# Side-chain swaps in a minibinder for a DUF3168 protein

The target was a DUF3168 domain-containing protein from Actinomycetes.

Target sequence: MQFAAVRAAIADAARAVTLPAGAAQLTSTGYTPDSVSAPHFFVGEYTVTYDVTFGRGRDEAEFTCRILVGRQDDRAAQLILDAMLSGAGPASLKGAIEAARGAPGQPALGGLADDLHLARVQGYRWYEHAGTQYVGAELIIRVIGDGRT

Starting minibinder: SDELYEELVDYLNIDLDDPEQSESFLYWLFDMYEQGFLSAERIVRWIRREESFAKVIKENPELKRMYEEVKREAQ

The predicted pose of the binder on its target:
């Protein structure tokens, strides 16, 4: 699996999230950035389970991603974050990211993976990033792909 | 209270005098209602706060249909 390309592709997929016209739209990175302009999504640390198919040449990666939302007001920020964590709607990160799964029976992420899945959301709390506080959460994304690339 | 409305408009930096931004924001609010984040009573109260929303709804049959449905549910 080409991990750097997979991380970049997940971040690209997250940018399909839509906020109202005139609002600052979501930005994203395939790596942990030094600083952010909220709202921002990034692909952070990951783990790999090698040979998850017991000799069929597939690995699984589990990416811990983070969404950070500005804190001009905690209630408004939490409402926006809840909409982003929802399973449906124009602001849904799950909807946007899983759209990059592609058609049934086709490779995911433009051929970088076999499949991907947003497994869970966790760590809904305040985060400090480069000395600034945000409200945010972690999204756990599982990707299955070729163990020989 | 309606404090959340003001905080949301400020957070998203919506220019309510711009019909395109008002229309986009109304569609987004109806989506929030459909997803269960807003009650019918709350969205009707929010829409009634702004004269710009009334103008946009009057000129958009889809938004008008959605608004009439929500008003019925708020009763």
């Amino acid at each position: 699996m080409q991990f750097a390309a997979v991380r970049a592709a997940i971040a690209d997929a997250a940018r399909a999230v839509t906020l109202p016209a005139g609002a600052a739209q979501l930005t994203s990175t395939g790596y942990t950035p030094d600083s952010v302009s909220a709202p921002h999504f990034f692909v952070g640390e990951y783990t790999v389970t090698y040979d998850v198919t017991f000799g069929r040449g597939r690995d699984e990666a589990e990416f811990t991603c983070r969404i950070l939302v500005g804190r001009q007001d905690d209630r408004a920020a939490q409402l926006i974050l809840d909409a982003m964590l929802s399973g449906a709607g124009p602001a849904s990160l799950k909807g946007a990211i899983e759209a990059a799964r592609g058609a049934p029976g086709q490779p995911a992420l433009g051929g970088l993976a076999d499949d991907l899945h947003l497994a869970r959301v966790q760590g809904y709390r305040w985060y400090e990033h480069a000395g600034t506080q945000y409200v945010g959460a972690e999204l756990i994304i599982r990707v299955i792909g070729d163990g020989r690339t | 209270s309606d404090e959340l409305y003001e905080e949301l408009v400020d957070y998203l930096n919506i220019d309510l005098d711009d019909p395109e931004q008002s229309e986009s924001f109304l569609y987004w609010l109806f989506d929030m209602y459909e997803q269960g984040f807003l009650s019918a009573e709350r969205i009707v109260r929010w829409i009634r706060r702004e004269e710009s929303f009334a103008k946009v709804i009057k000129e958009n049959p889809e938004l008008k249909r959605m608004y009439e449905e929500v008003k019925r549910e708020a009763q």

All structures and outcomes here were computed, not measured, with each swap judged at the predicted interface.

## 1. Q35M

Q35, in the binder's second helix, rested against A88 in a target loop. Swapping it for methionine was predicted to be deleterious, and the starting design remained the incumbent. The variant could not be placed reliably on the target. Methionine lacks glutamine's polar amide, which may have suited this position, though no new contacts were available to support that idea.

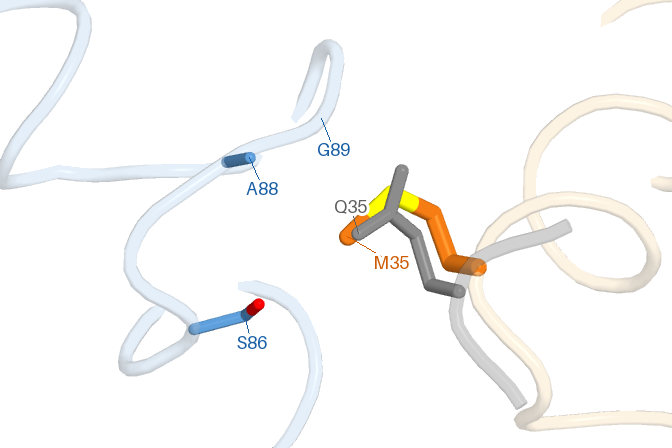
Q35M near target S86, A88 and G89, with the old side chain gray, the new one orange and target residues blue. In every panel, a dashed line is a polar contact in that particular model; the discussion ignores those that don't recur across predictions.

## 2. L8F

In the binder's first helix, L8 packed against L79 and I80 on a target helix. With phenylalanine there, the design ranked far worse and was dropped. Its position on the target was uncertain. Both side chains are hydrophobic, so shape was the likelier problem: a rigid ring may not have fitted where leucine did.

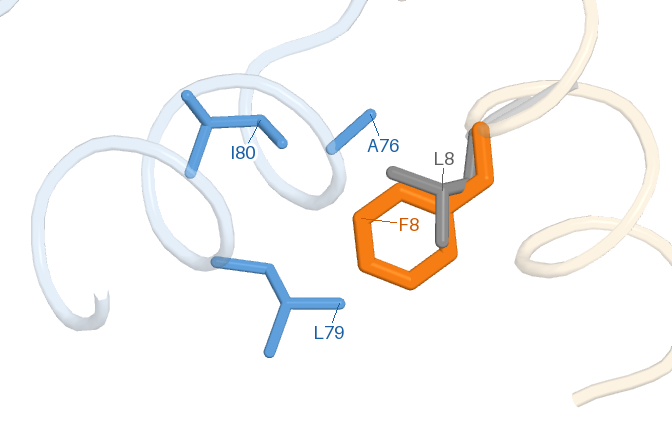
L8F beside target A76, L79 and I80, with the variant overlaid on the earlier design's pose.

## 3. S24M

S24, in the binder's second helix, touched target A21 and hydrogen-bonded to its backbone. Methionine was predicted to impair binding severely, leaving the incumbent in place. No dependable binding geometry emerged. The swap removed a hydroxyl and added bulk close to the target's main chain, and either change could have been responsible.

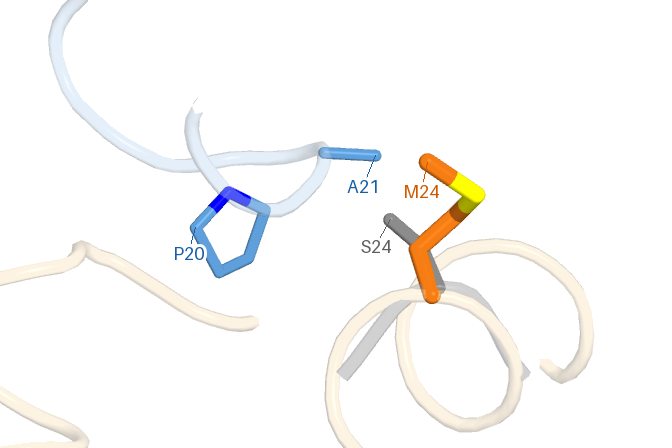
S24M next to target P20 and A21.

## 4. L12D

The binder's first-helix residue L12 lay against target P20, A23 and I80, bridging a loop and a helix. Predicted affinity was much lower with aspartate, and the swap was discarded. The modelled placement was again unreliable. A carboxylate among these nonpolar side chains would probably have given up water without gaining a polar partner.

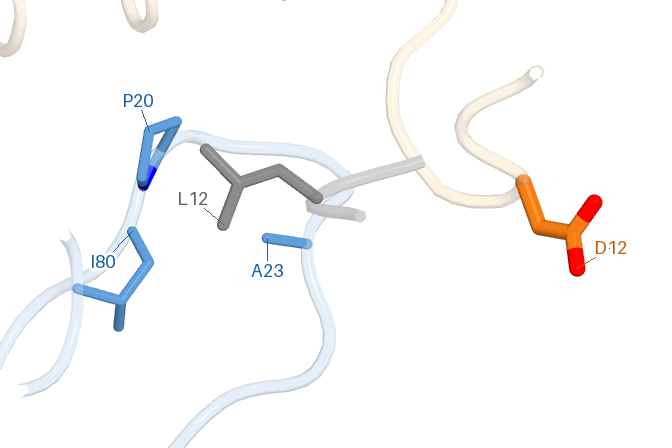
L12D among target P20, A23 and I80, with the variant superposed on the earlier pose.

## 5. W28M

From the binder's second helix, W28 reached both P20 and I80 of the target. The methionine design ranked worse and was set aside. M28 kept P20 but lost I80, while contacts elsewhere shifted: binder M32 left target A83, and binder L38 met target L79. With gains and losses spread across the interface, the smaller side chain alone was not a clear explanation.

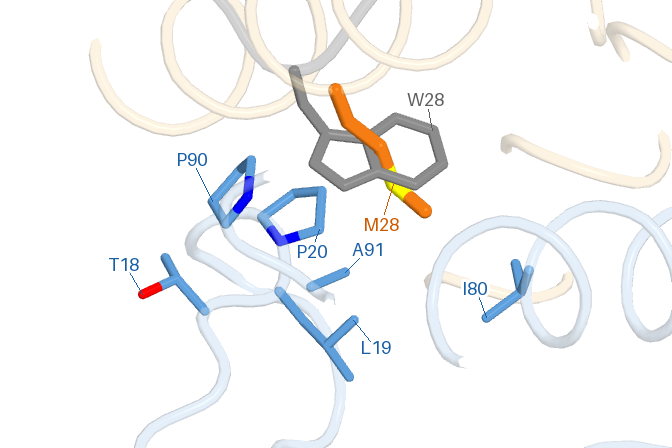
W28M with nearby target residues, including L19, P20 and I80.

## 6. Q21E

Binder Q21, in the second helix, sat against the target's loop residues A21 and G22. Glutamate was predicted to be deleterious, so the incumbent stood. E21 touched the same pair, although binder Y11 lost contact with target A76. Since the shape hardly changed, a negative charge beside this uncharged stretch of loop was a plausible cause.

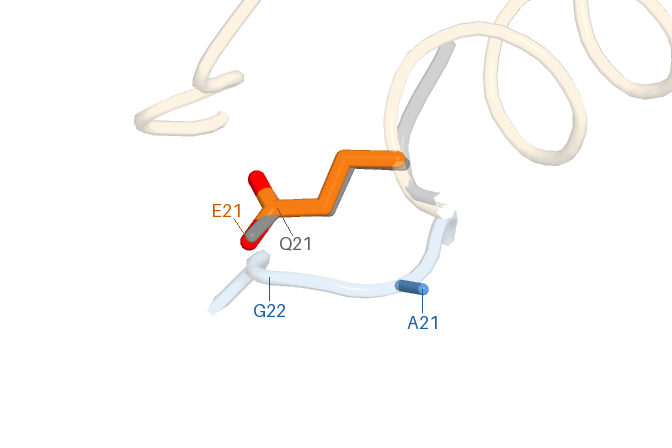
Q21E against target A21 and G22.

## 7. E7F

E7, in the binder's first helix, formed a salt bridge with target R75 while also touching the like-charged D73. The phenylalanine design ranked far worse and was rejected. It had no trustworthy pose. Removing the acid should have relieved any repulsion from D73, but a large nonpolar ring was probably a poor match for such charged surroundings.

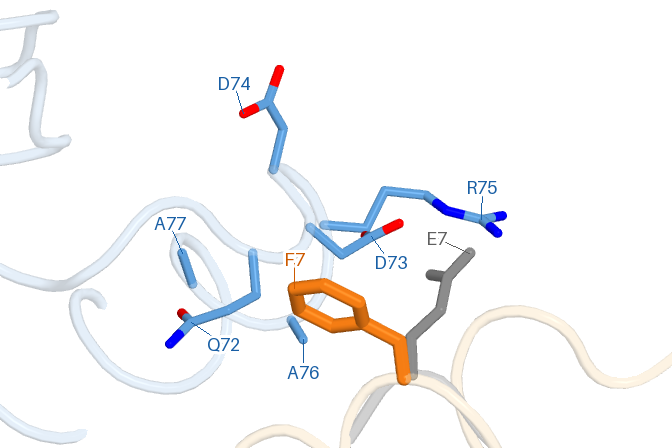
E7F near target D73, R75 and A76, with the variant placed on the earlier design's pose.

## 8. Q21H

This design put histidine in place of binder Q21, the neighbor of target A21 and G22. The swap was predicted to improve binding, and the design became the incumbent.

H21 retained both contacts. Nearby, binder L12 gained a backbone-to-backbone hydrogen bond with target A23, binder N13 bonded to the backbone of target G22, and binder S24 reached target P20. Binder L8 lost target I80. A flat, mostly uncharged ring may have seated the loop better than either glutamine or glutamate.

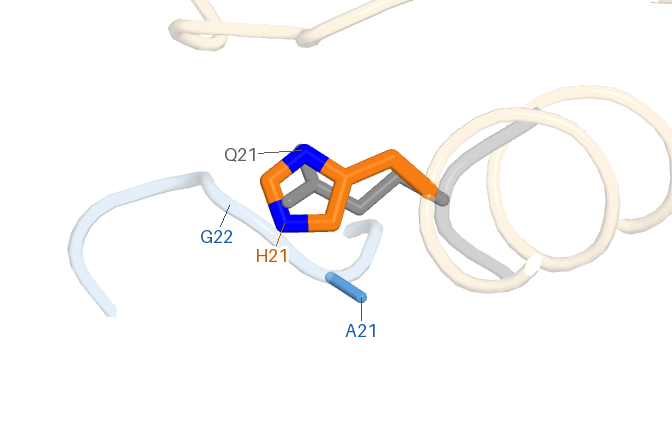
Q21H beside target A21 and G22.

## 9. F37L

F37, in the loop after the binder's second helix, covered target L79, D82, A83 and S86. With leucine, predicted affinity was higher, and the new incumbent carried Q21H/F37L.

L37 itself touched only D82 and A83. However, binder L8 regained target I80, binder Q35 met target S86, and binder L38 met target L79. A smaller hydrophobic side chain may have let its neighbors settle closer, so its own contacts told only part of the story.

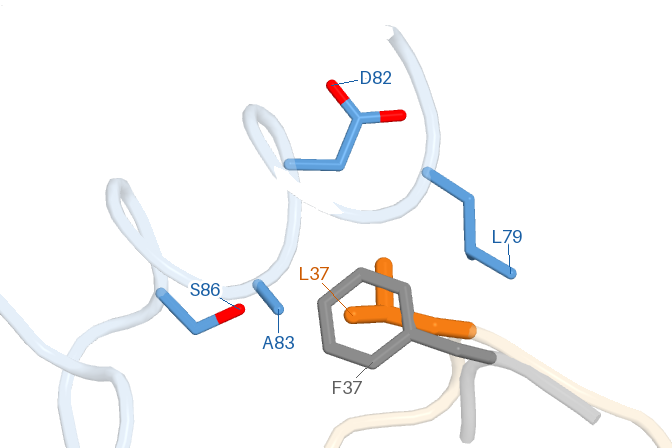
F37L alongside target L79, D82, A83 and S86.

## 10. W28V

Valine replaced binder W28, which spanned target P20 and I80. The swap was predicted to be neutral, and the incumbent kept tryptophan.

V28 touched only P20, but binder I14 also reached that proline, and binder E20 and H21 made new contacts with target A21, which binder S24 left. These additions may have offset the missing ring. Methionine had also lost I80 yet ranked worse, in a different background, so size alone did not explain this position.

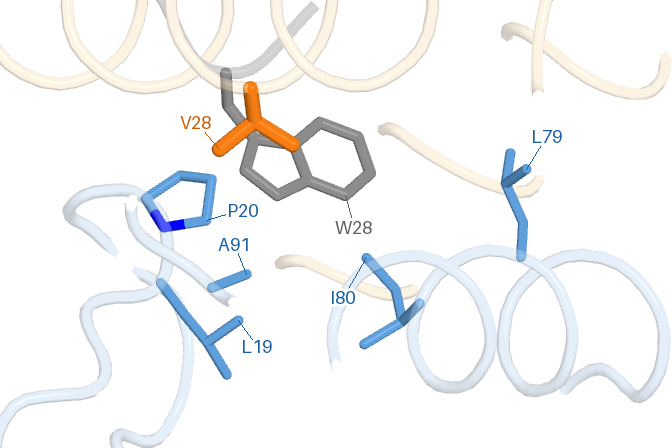
W28V near target P20, L79 and I80.

## 11. E7D

In the incumbent's model, binder E7 only grazed target R75 and A76. Shortening it to aspartate left the ranking essentially unchanged, and glutamate stayed. D7 lay against target D73, with no evident net cost from the like charges. Taken with E7F, this suggested that a polar, acidic character mattered more than exact reach.

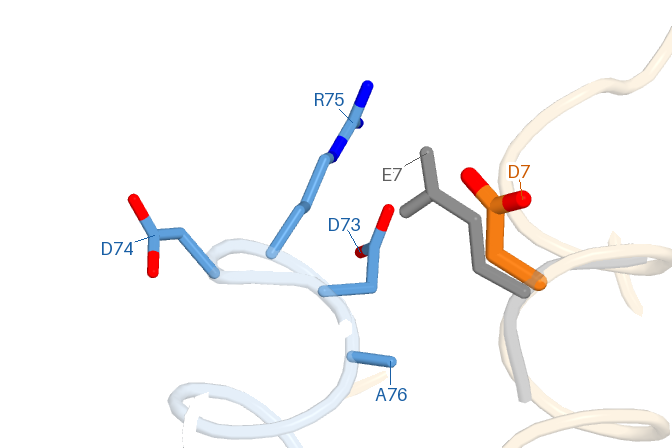
E7D near target D73, R75 and A76.

## 12. D31R

D31, in the binder's second helix, leaned on P90 in a target loop. Arginine was predicted to impair binding and was not retained. R31 still touched P90, while binder Q35 lost target S86. The longer, oppositely charged side chain may have disturbed this edge of the interface, though the contacts gave little to go on.

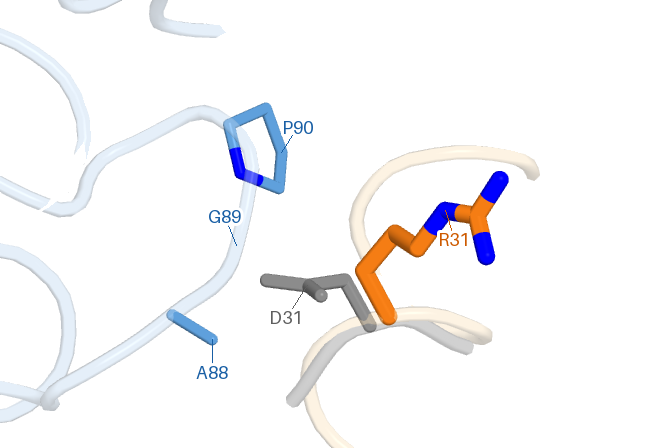
D31R by target A88, G89 and P90.

## 13. L38E

The binder's loop residue L38 packed against target L79. Glutamate was predicted to be strongly deleterious, and the incumbent held.

E38 made no persistent contact with the target, and binder L37 lost target D82. Farther away, the hydrogen bonds from binder L12 and N13 to target A23 and G22 disappeared. Although binder L4 picked up L79, trading a hydrophobic contact for a charge seemed to have unsettled the wider interface.

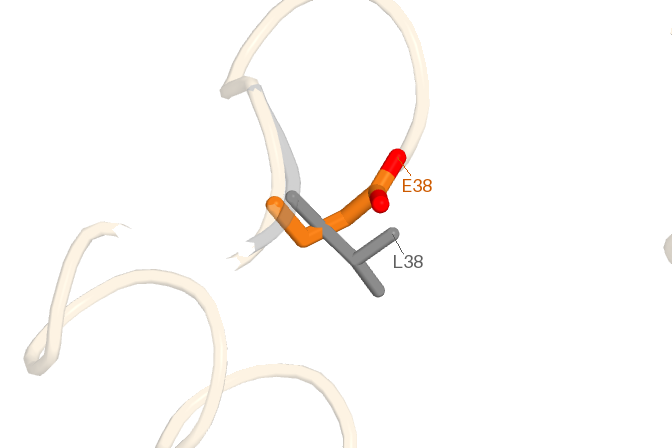
L38E with the old binder overlaid on the new pose, where no target residue is near enough to draw.

## 14. L12F

Binder L12 touched target P20, A23 and I80, and its backbone was hydrogen-bonded to A23. The phenylalanine design ranked better, making Q21H/F37L/L12F the incumbent.

F12 preserved all these interactions. Binder L4 gained target A76 and binder E20 gained target A21, while binder Y11 lost target A76 and A77, and binder N13 lost its bond to target G22. The larger ring probably filled this nonpolar site more fully, consistent with the site's poor tolerance of aspartate.

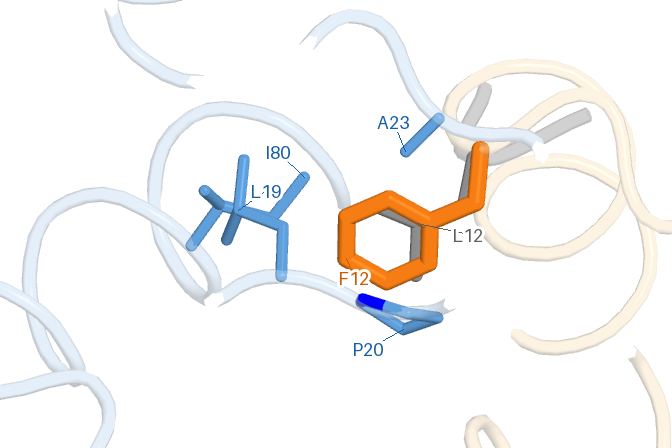
L12F among target L19, P20, A23 and I80.

## 15. D31L

Leucine took the place of binder D31, next to target P90. Predicted affinity was far lower, so aspartate remained.

L31 kept the proline contact, but binder E20, F25 and W28 lost target A21, P20 and L79, respectively. New contacts, including binder L4 and M32 with target L79, did not compensate. Both arginine and leucine had fared worse, suggesting a preference for a short acid that the P90 contact could not explain.

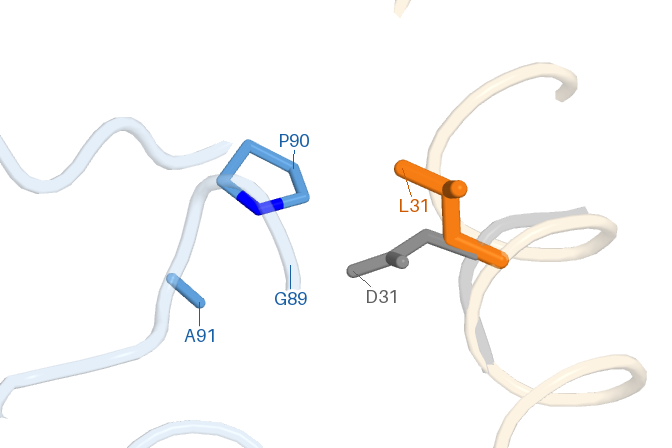
D31L next to target G89, P90 and A91.

## 16. L37Q

Binder L37 now rested on target L79, D82 and A83. Swapping in glutamine made the design rank far worse, and the incumbent was unchanged. Q37 merely brushed L79, D82 and S86, and binder E20 lost target A21. Together with F37L, this pointed to a site that preferred a hydrophobic side chain of moderate size.

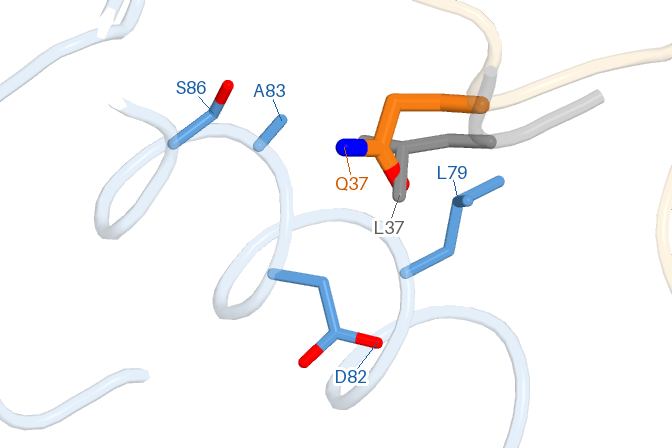
L37Q near target L79, D82, A83 and S86.

## 17. Y11I

Y11, in the binder's first helix, touched target V69, G70 and I80 and hydrogen-bonded to the G70 backbone. Isoleucine was predicted to be neutral and was not carried forward. I11 gave up the V69–G70 strand and packed on A76 and I80, while binder Q35 bonded to the backbone of target A88. These gains may have balanced the loss of tyrosine's hydrogen bond.

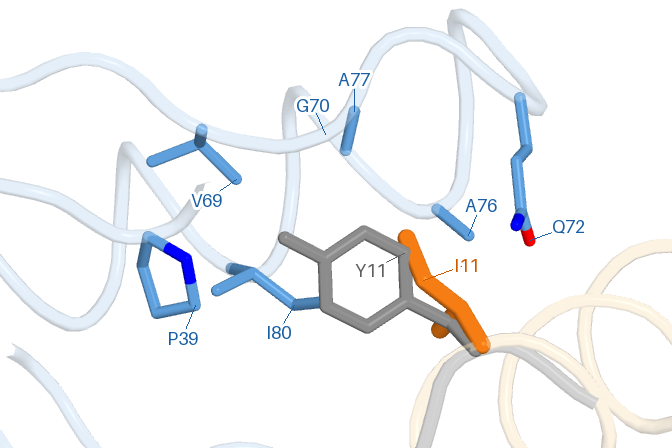
Y11I among target residues including V69, G70, A76 and I80.

## 18. L4K

Early in the binder's first helix, L4 lay against target R75 and A76. Lysine was predicted to impair binding greatly and was dropped. K4 touched only R75, and contacts along the binder's second helix rearranged. Leucine could pack against arginine's aliphatic stem, whereas lysine probably brought an unfavorable positive charge close to it.

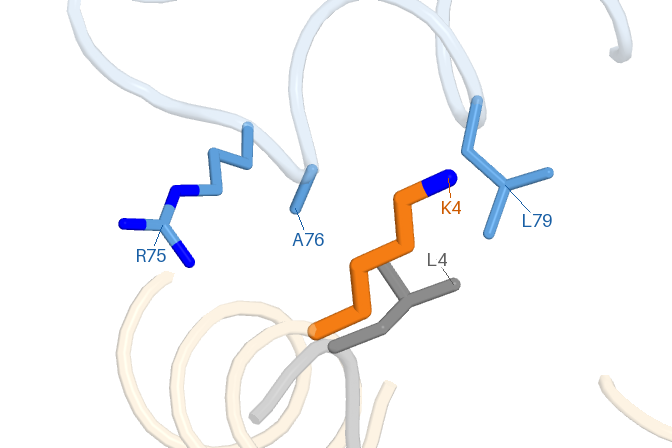
L4K beside target R75, A76 and L79.

## What the target wants from a binder

The best design carried L12F/Q21H/F37L. It ranked far better than the start, and its interface was predicted with confidence.

Final sequence: SDELYEELVDYFNIDLDDPEHSESFLYWLFDMYEQGLLSAERIVRWIRREESFAKVIKENPELKRMYEEVKREAQ

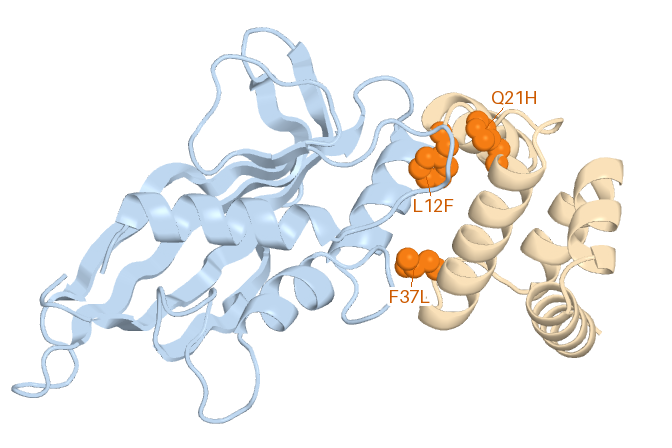
The whole final complex, with the target pale blue, the binder pale orange and the side chains changed from the start as orange spheres.

The predictions favored hydrophobic coverage of the target's R75–A83 helix, with leucine at binder positions 4, 8, 37 and 38. Phenylalanine was preferred at binder position 12, between target I80 and the P20–A23 loop, but not at 8 or 37. Along that loop, the models favored histidine at binder position 21 and a small, hydrogen-bonding serine at 24.

At the margins, they favored an acid at binder position 7, near target R75, aspartate at 31, near target P90, and glutamine over methionine at 35. Binder positions 11 and 28 allowed some latitude: isoleucine matched tyrosine, and valine matched tryptophan, although methionine at 28 did not.

The swaps to avoid, by these predictions, were charges at binder positions 4, 12 and 38, an acid at 21, a polar amide at 37, bulky nonpolar groups at 7 and 24, and arginine or leucine at 31.